# Binder edits against demethylrebeccamycin-D-glucose O-methyltransferase

The target is demethylrebeccamycin-D-glucose O-methyltransferase from Streptomyces.

Target sequence: MGISGEAYDRLSGRLLSGIYRRAADDVCRAPQGALVLDIGTGPGRLLLDIARRRPDLRPHGVDVSASMTERARHNMRQHGHGHRVTIHLAEADAVPLPDACADVVVSTLSMHHWTDVPEAVTEMTRVLRPGGRIVIHDFRATSDEPLNRTVAARPEFAGRTVRRTLVTGTPWIPLPLFARMTVERA

Starting minibinder: DDELADLVSRAVMLVMFDDDFDPKDADEEEVELFEALLEYYDNGPDGEDTKKLKKAAKKALKR

Co-folded model of the target and the binder:
Amino acid sequence: MGISGEAYDRLSGRLLSGIYRRAADDVCRAPQGALVLDIGTGPGRLLLDIARRRPDLRPHGVDVSASMTERARHNMRQHGHGHRVTIHLAEADAVPLPDACADVVVSTLSMHHWTDVPEAVTEMTRVLRPGGRIVIHDFRATSDEPLNRTVAARPEFAGRTVRRTLVTGTPWIPLPLFARMTVERA
Amino acid sequence: DDELADLVSRAVMLVMFDDDFDPKDADEEEVELFEALLEYYDNGPDGEDTKKLKKAAKKALKR
């Protein structure tokens, strides 16, 4: 029986587009020239929005999927951003970036797939500079306990806790299906 | 409605956005969930659409 590909694309696009816009809004509050890292970037949908809105930012993306990173690189080239946006084929727990280089580390609809959330959060913390922040959006059903535990255990956060807010993805489905989870590094 | 949002979030995350999900091959419960979401989206929330979506989400999670 199945679902029409066109109907599926329409619903999923509308369901998810708002959450990517929320994530882009969070990123675009970053300082002038900020380095932004998107964990689980997929085809680079968020990075396209960022690159378009803030040409001064230095966007990076990480994904474990070779097919996704190739799609992301293609998408960046297609929109004239290939020289400015860097896409890395890598695990979330082994990001190929130096310590304390990122002003914002984001992840959108990705954490629920991670096999080792504590290791990924530890790596995000390593890459994040003091005063930088982590912004994660995922389905509200995604467990945030490993994230909370890891942040609580790390001195880089100086006793700060993850702030969790339930959010909607689109006004047409006015249900808070997603969670926004944020924390600032000390 | 917190219960509805939690059920739908779980169903959408675990059923429709599973890595192996292919809309062309969706089973009966997946189709029912998708259609209930479309109706909720198209009609705006009301009592009948809410009940239908809640039932579809519960059914998809049980299979």

All structures and changes in binding described here come from computation, not from laboratory measurement.

## Step 1: M13P

With M13P, predicted binding drops sharply. Met13, in the binder's first helix, rests against the target's His112, Phe139, Ala141 and Thr142, whereas proline makes no lasting contact. The binder's Ser9 also loses its hydrogen bonds to the target backbone. Proline lacks an amide hydrogen, so it probably disturbs the helix as well as removing packing.

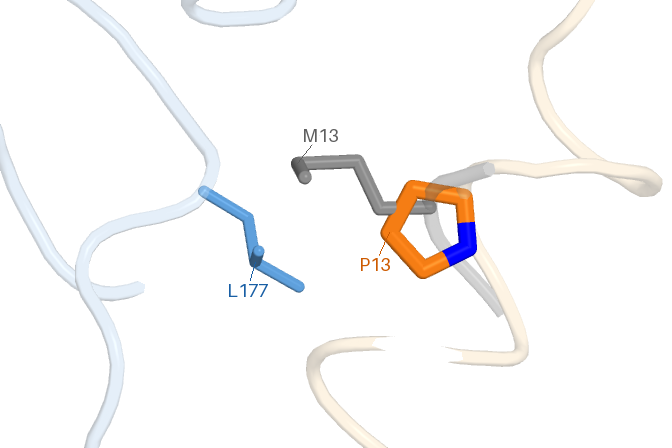
M13P near the target's Leu177, with the old binder laid onto the new pose, the old side chain gray, the new one orange and the target blue. Each close-up shows one of several predicted models, with close polar atoms joined by dashes; the discussion ignores those that don't recur across predictions.

## Step 2: S9A/L37V

Carrying S9A/L37V, the binder is predicted to bind far less readily. Its Ser9 had hydrogen-bonded to the backbone of the target's Arg140, Ala141 and Leu177, while Leu37, in helix 2, had touched the target's Leu11. Alanine removes the hydroxyl and valine shortens the reach, but the variant cannot be placed reliably, and neither edit can be blamed alone.

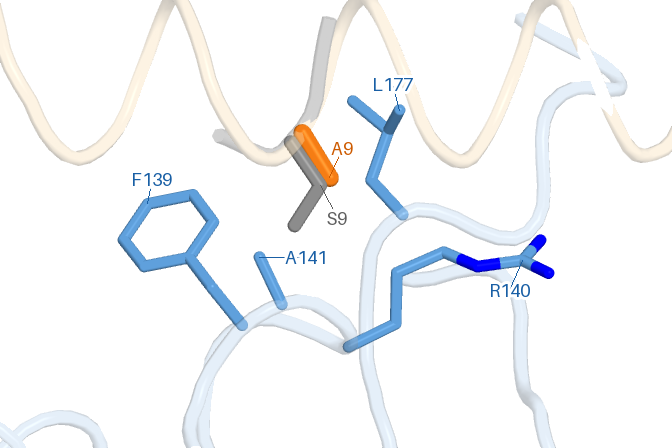
S9A with the target's Phe139, Arg140, Ala141 and Leu177.

## Step 3: S9W

Modelled binding under S9W is severely impaired, and again no dependable bound arrangement emerges. Serine sits close against the target backbone, where a bulky indole probably cannot fit or reproduce the same hydrogen bonds. The starting sequence remains the best design so far.

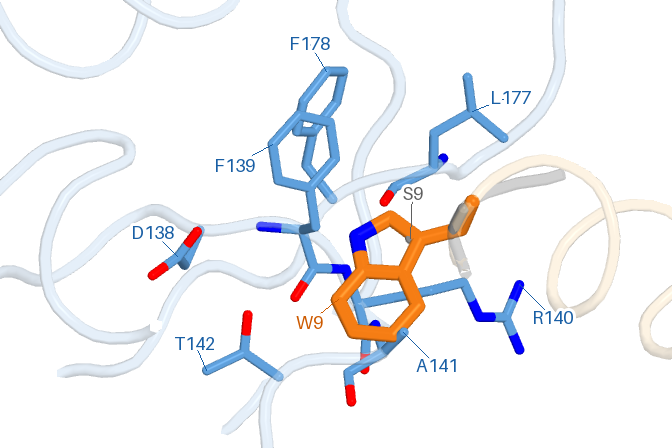
S9W laid onto the earlier design's pose, near the target's Arg140, Ala141 and Leu177.

## Step 4: M16L

With M16L, predicted binding rises. Met16, in helix 1, only grazes the target's Tyr8, while Leu16 makes a backbone hydrogen bond to it. A leucine side chain cannot form that bond itself, so it may help by adjusting how the helix sits. This variant becomes the best design so far.

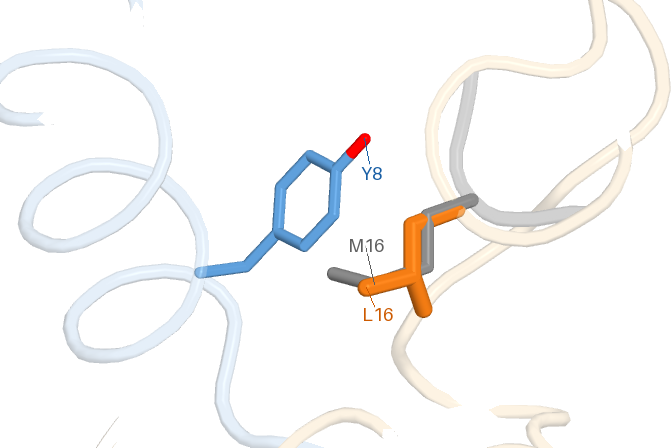
M16L beside the target's Tyr8.

## Step 5: M13W

Given M13W, the binder is expected to bind much less readily. Tryptophan keeps contact with the target's His112 and Phe139 but gives up Ala141 and Thr142. The binder also loses the salt bridge from its Asp6 to the target's Arg140, and the bond from its Ser9 to the target's Ala141. Together with M13P, this suggests that the site suits a flexible chain better than a rigid ring.

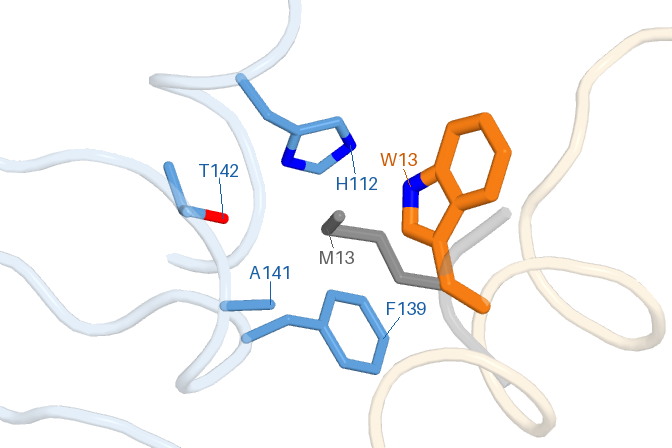
M13W among the target's His112, Phe139, Ala141 and Thr142.

## Step 6: L38E/A60V

Computed binding under L38E/A60V is roughly preserved. In helix 2, Leu38 only brushes the target's Leu11, whereas Glu38 forms a salt bridge with the target's Arg10. Position 60, in helix 3, has no stable contact before or after. Helix 1 gains packing on the target's Tyr8, Ser12 and Leu15 but loses contacts with Arg140 and Ala141, so the changes may cancel. The pair is not kept.

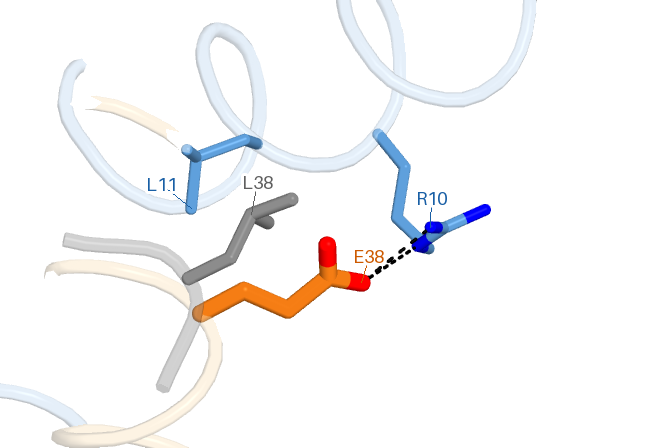
L38E with the target's Arg10 and Leu11.

## Step 7: L38E

With L38E alone, predicted binding rises. Glu38 again pairs with the target's Arg10, plausibly a better use of the position than a marginal hydrophobic contact. The binder's Leu37 now reaches the target's Leu15, and its Tyr41 trades packing on the target's Arg14 for a backbone hydrogen bond.

Comparison with step 6 suggests that A60V offsets the benefit, though no direct contact explains how. L38E joins M16L in the best design so far.

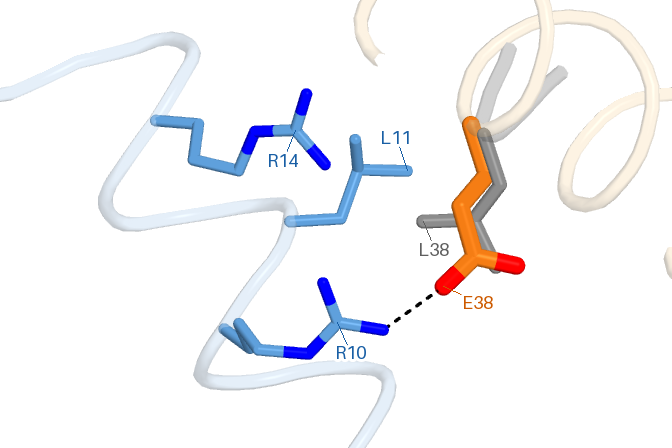
L38E with the target's Arg10, Leu11 and Arg14.

## Step 8: F17I

Carrying F17I, the binder is predicted to bind less readily. Phe17, in helix 1, spans the target's Ser12, Leu15, Leu16 and Phe139, but isoleucine reaches only Leu16 and Phe139. The broad ring seems better able to cover this largely hydrophobic patch, and it stays.

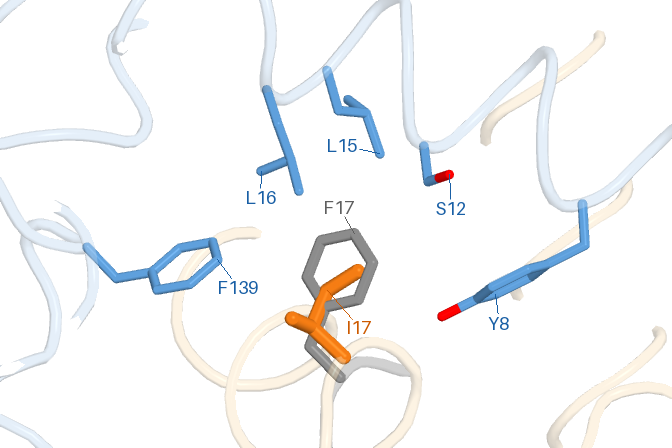
F17I against the target's Ser12, Leu15, Leu16 and Phe139.

## Step 9: Y40M/D49I

Modelled binding under Y40M/D49I is improved. Tyr40, in helix 2, lies on the target's Ile173 and Leu175, while Met40 lies on Trp172 and Ile173. Position 49, in helix 3, makes no persistent contact in either form. The binder's Ala5, Val31 and Glu38 gain packing, although its Ser9 and Tyr41 lose some hydrogen bonding.

Flexible methionine may fit this hydrophobic target loop better, but the two effects cannot be separated. Both edits enter the best design so far.

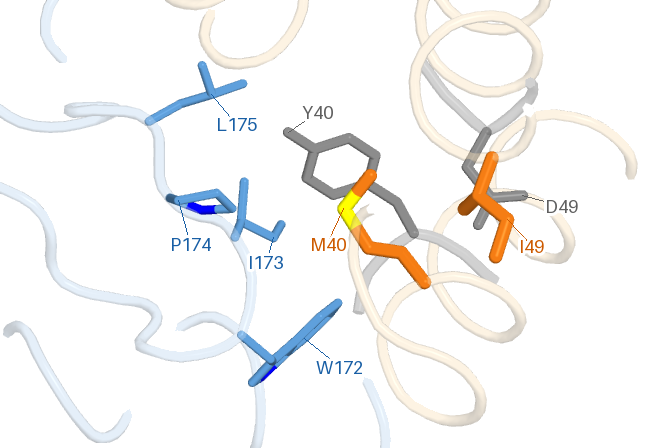
Y40M/D49I with the target's Trp172, Ile173, Pro174 and Leu175.

## Step 10: F34Y

With F34Y, predicted binding holds about steady. Phe34, in helix 2, contacts the target's Ile3, Ala7, Tyr8 and Leu11, and tyrosine keeps all but Tyr8. The binder's Glu38 gains a salt bridge to the target's Arg14, while it and Val31 lose some packing. The hydroxyl brings no evident net benefit and is not kept.

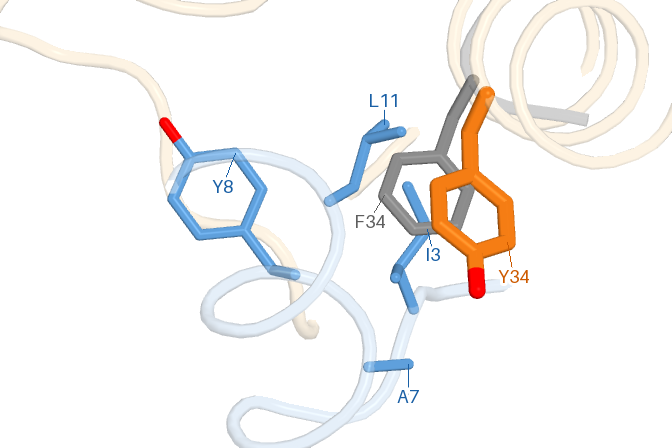
F34Y among the target's Ile3, Ala7, Tyr8 and Leu11.

## Step 11: V8Y/S9W

Given V8Y/S9W, the binder is expected to bind far less readily. Its new Tyr8 keeps valine's contact with the target's Leu177 and adds Ile173. Its Trp9 lies against the target's Arg140, Ala141 and Leu177, but without serine's hydrogen bonds. The binder's Asp2, Leu4 and Ala5 all lose contacts, as though the added bulk lifts the start of helix 1. Step 3 suggests that S9W alone could account for the drop.

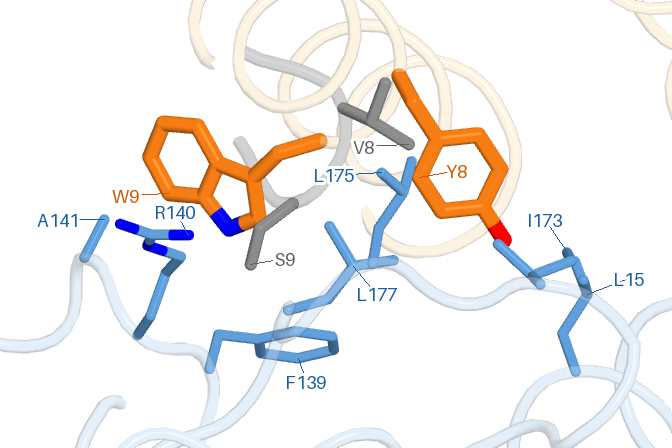
V8Y/S9W near the target's Arg140, Ala141, Ile173 and Leu177.

## Step 12: F34N

Computed binding under F34N is essentially preserved. Asparagine still meets the target's Ile3 and Leu11 but leaves Ala7 and Tyr8, and the binder's Ser9, Met13 and Val31 also lose contacts. The contacts do not explain why these losses cost so little. Phe34 is retained.

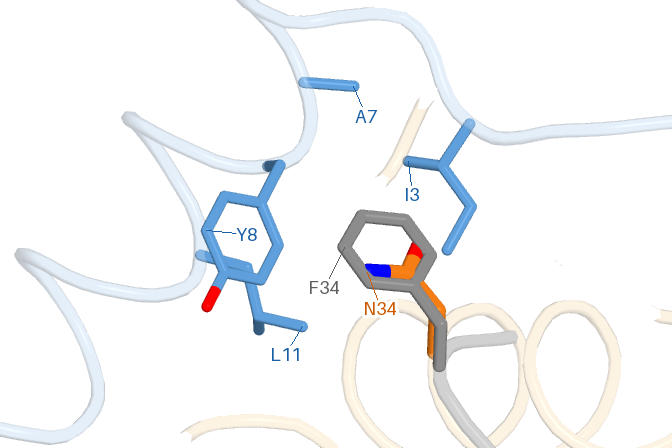
F34N among the target's Ile3, Ala7, Tyr8 and Leu11.

## Step 13: D1S/F34L

With D1S/F34L, predicted binding stays about level. The binder's terminal Asp1 only skims the target's Leu175, and serine finds no regular partner. Leu34, like asparagine, keeps just the target's Ile3 and Leu11, again suggesting that an aromatic ring is optional here. Neither edit is carried forward.

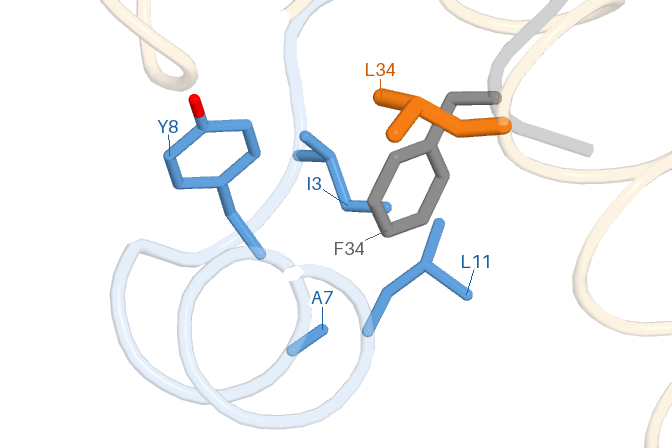
F34L among the target's Ile3, Ala7, Tyr8 and Leu11.

## Step 14: S9I

Carrying S9I, the binder is predicted to bind less readily. Isoleucine keeps the packing on the target's Arg140 and Leu177 and adds Phe139, but its side chain cannot hydrogen-bond to their backbone. The binder's Ala5 and Arg10 lose packing too. Every replacement of Ser9 removes a small hydroxyl-bearing side chain, a likely common cause of the drops.

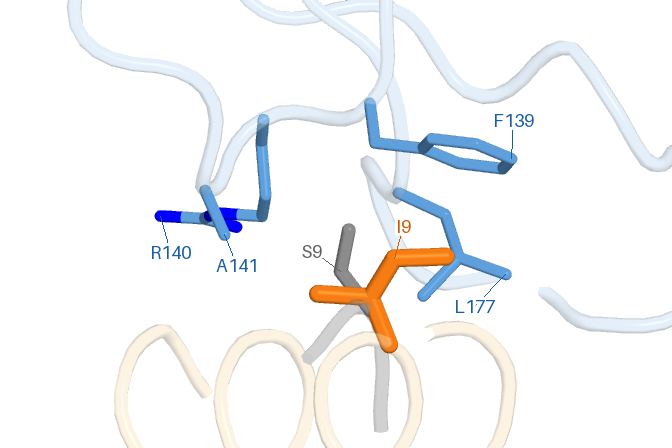
S9I with the target's Phe139, Arg140, Ala141 and Leu177.

## Step 15: Y41V

Modelled binding under Y41V is impaired. Tyr41, in helix 2, rests on the target's Arg14 and Trp172. Valine keeps Arg14 and adds the target's Leu11 and Ile173, but loses Trp172, while the binder's Leu37 and Glu38 shed packing. A new salt bridge from the binder's Asp42 to the target's Arg14 does not compensate, suggesting that the ring's reach to Trp172 matters.

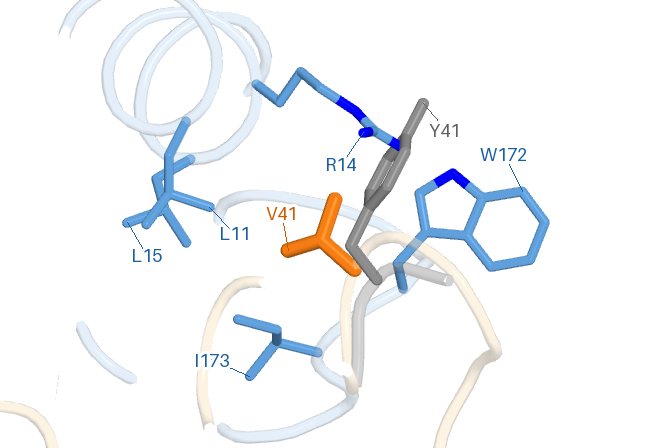
Y41V near the target's Leu11, Arg14, Trp172 and Ile173.

## Step 16: L4V/A5M

With L4V/A5M, predicted binding drops. Early in helix 1, Val4 loses leucine's contact with the target's Leu175, while Met5 touches the same target residues as alanine: Arg140, Leu175 and Pro176. Contacts elsewhere are both gained and lost. Valine's shorter reach and lower helix propensity may be responsible, but neither edit is tested alone.

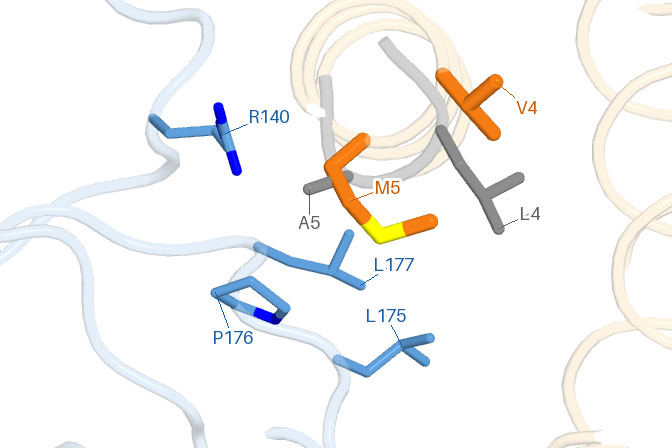
L4V/A5M beside the target's Arg140, Leu175, Pro176 and Leu177.

## The design with M16L/L38E/Y40M/D49I

The best design overall comes from step 9, and its predicted binding is far better than that of the start, with a confidently modelled interface.

Final sequence: DDELADLVSRAVMLVLFDDDFDPKDADEEEVELFEALEEMYDNGPDGEITKKLKKAAKKALKR

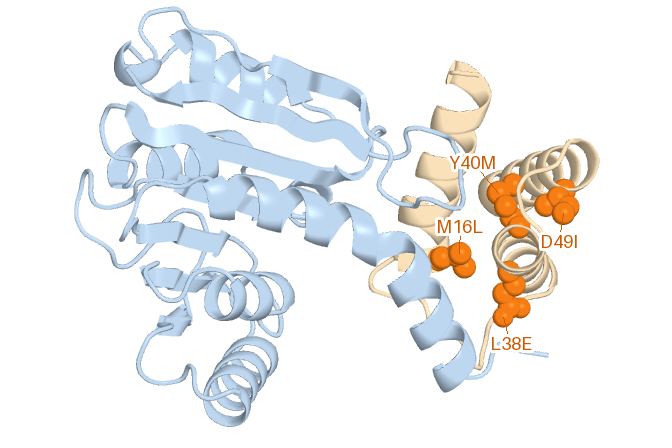
The final complex, with the target pale blue, the binder pale orange and the side chains changed by M16L/L38E/Y40M/D49I as orange spheres.

## What this target wants from a binder

In helix 1, the predictions favor a small hydrogen-bonding Ser9 against the backbone of the target's Arg140 and Leu177, and a flexible Met13 against the target's His112, Phe139 and Ala141. They also favor leucine at binder position 16 and a broad Phe17 across the target's Leu15, Leu16 and Phe139.

In helix 2, they favor an aromatic Tyr41 against the target's Arg14 and Trp172, and Met40, tested only alongside Ile49, against the target's Trp172 and Ile173. Glutamate is preferred to leucine at binder position 38, near the target's arginines, although in the final model it packs against the target's Leu11 without the earlier salt bridge. Binder position 34 is tolerant, accepting tyrosine, asparagine or leucine.

The predictions argue against replacing the binder's Ser9 with hydrophobic or bulky residues, placing proline or tryptophan at position 13, shrinking the rings at positions 17 and 41 to branched aliphatic chains, and combining L4V with A5M.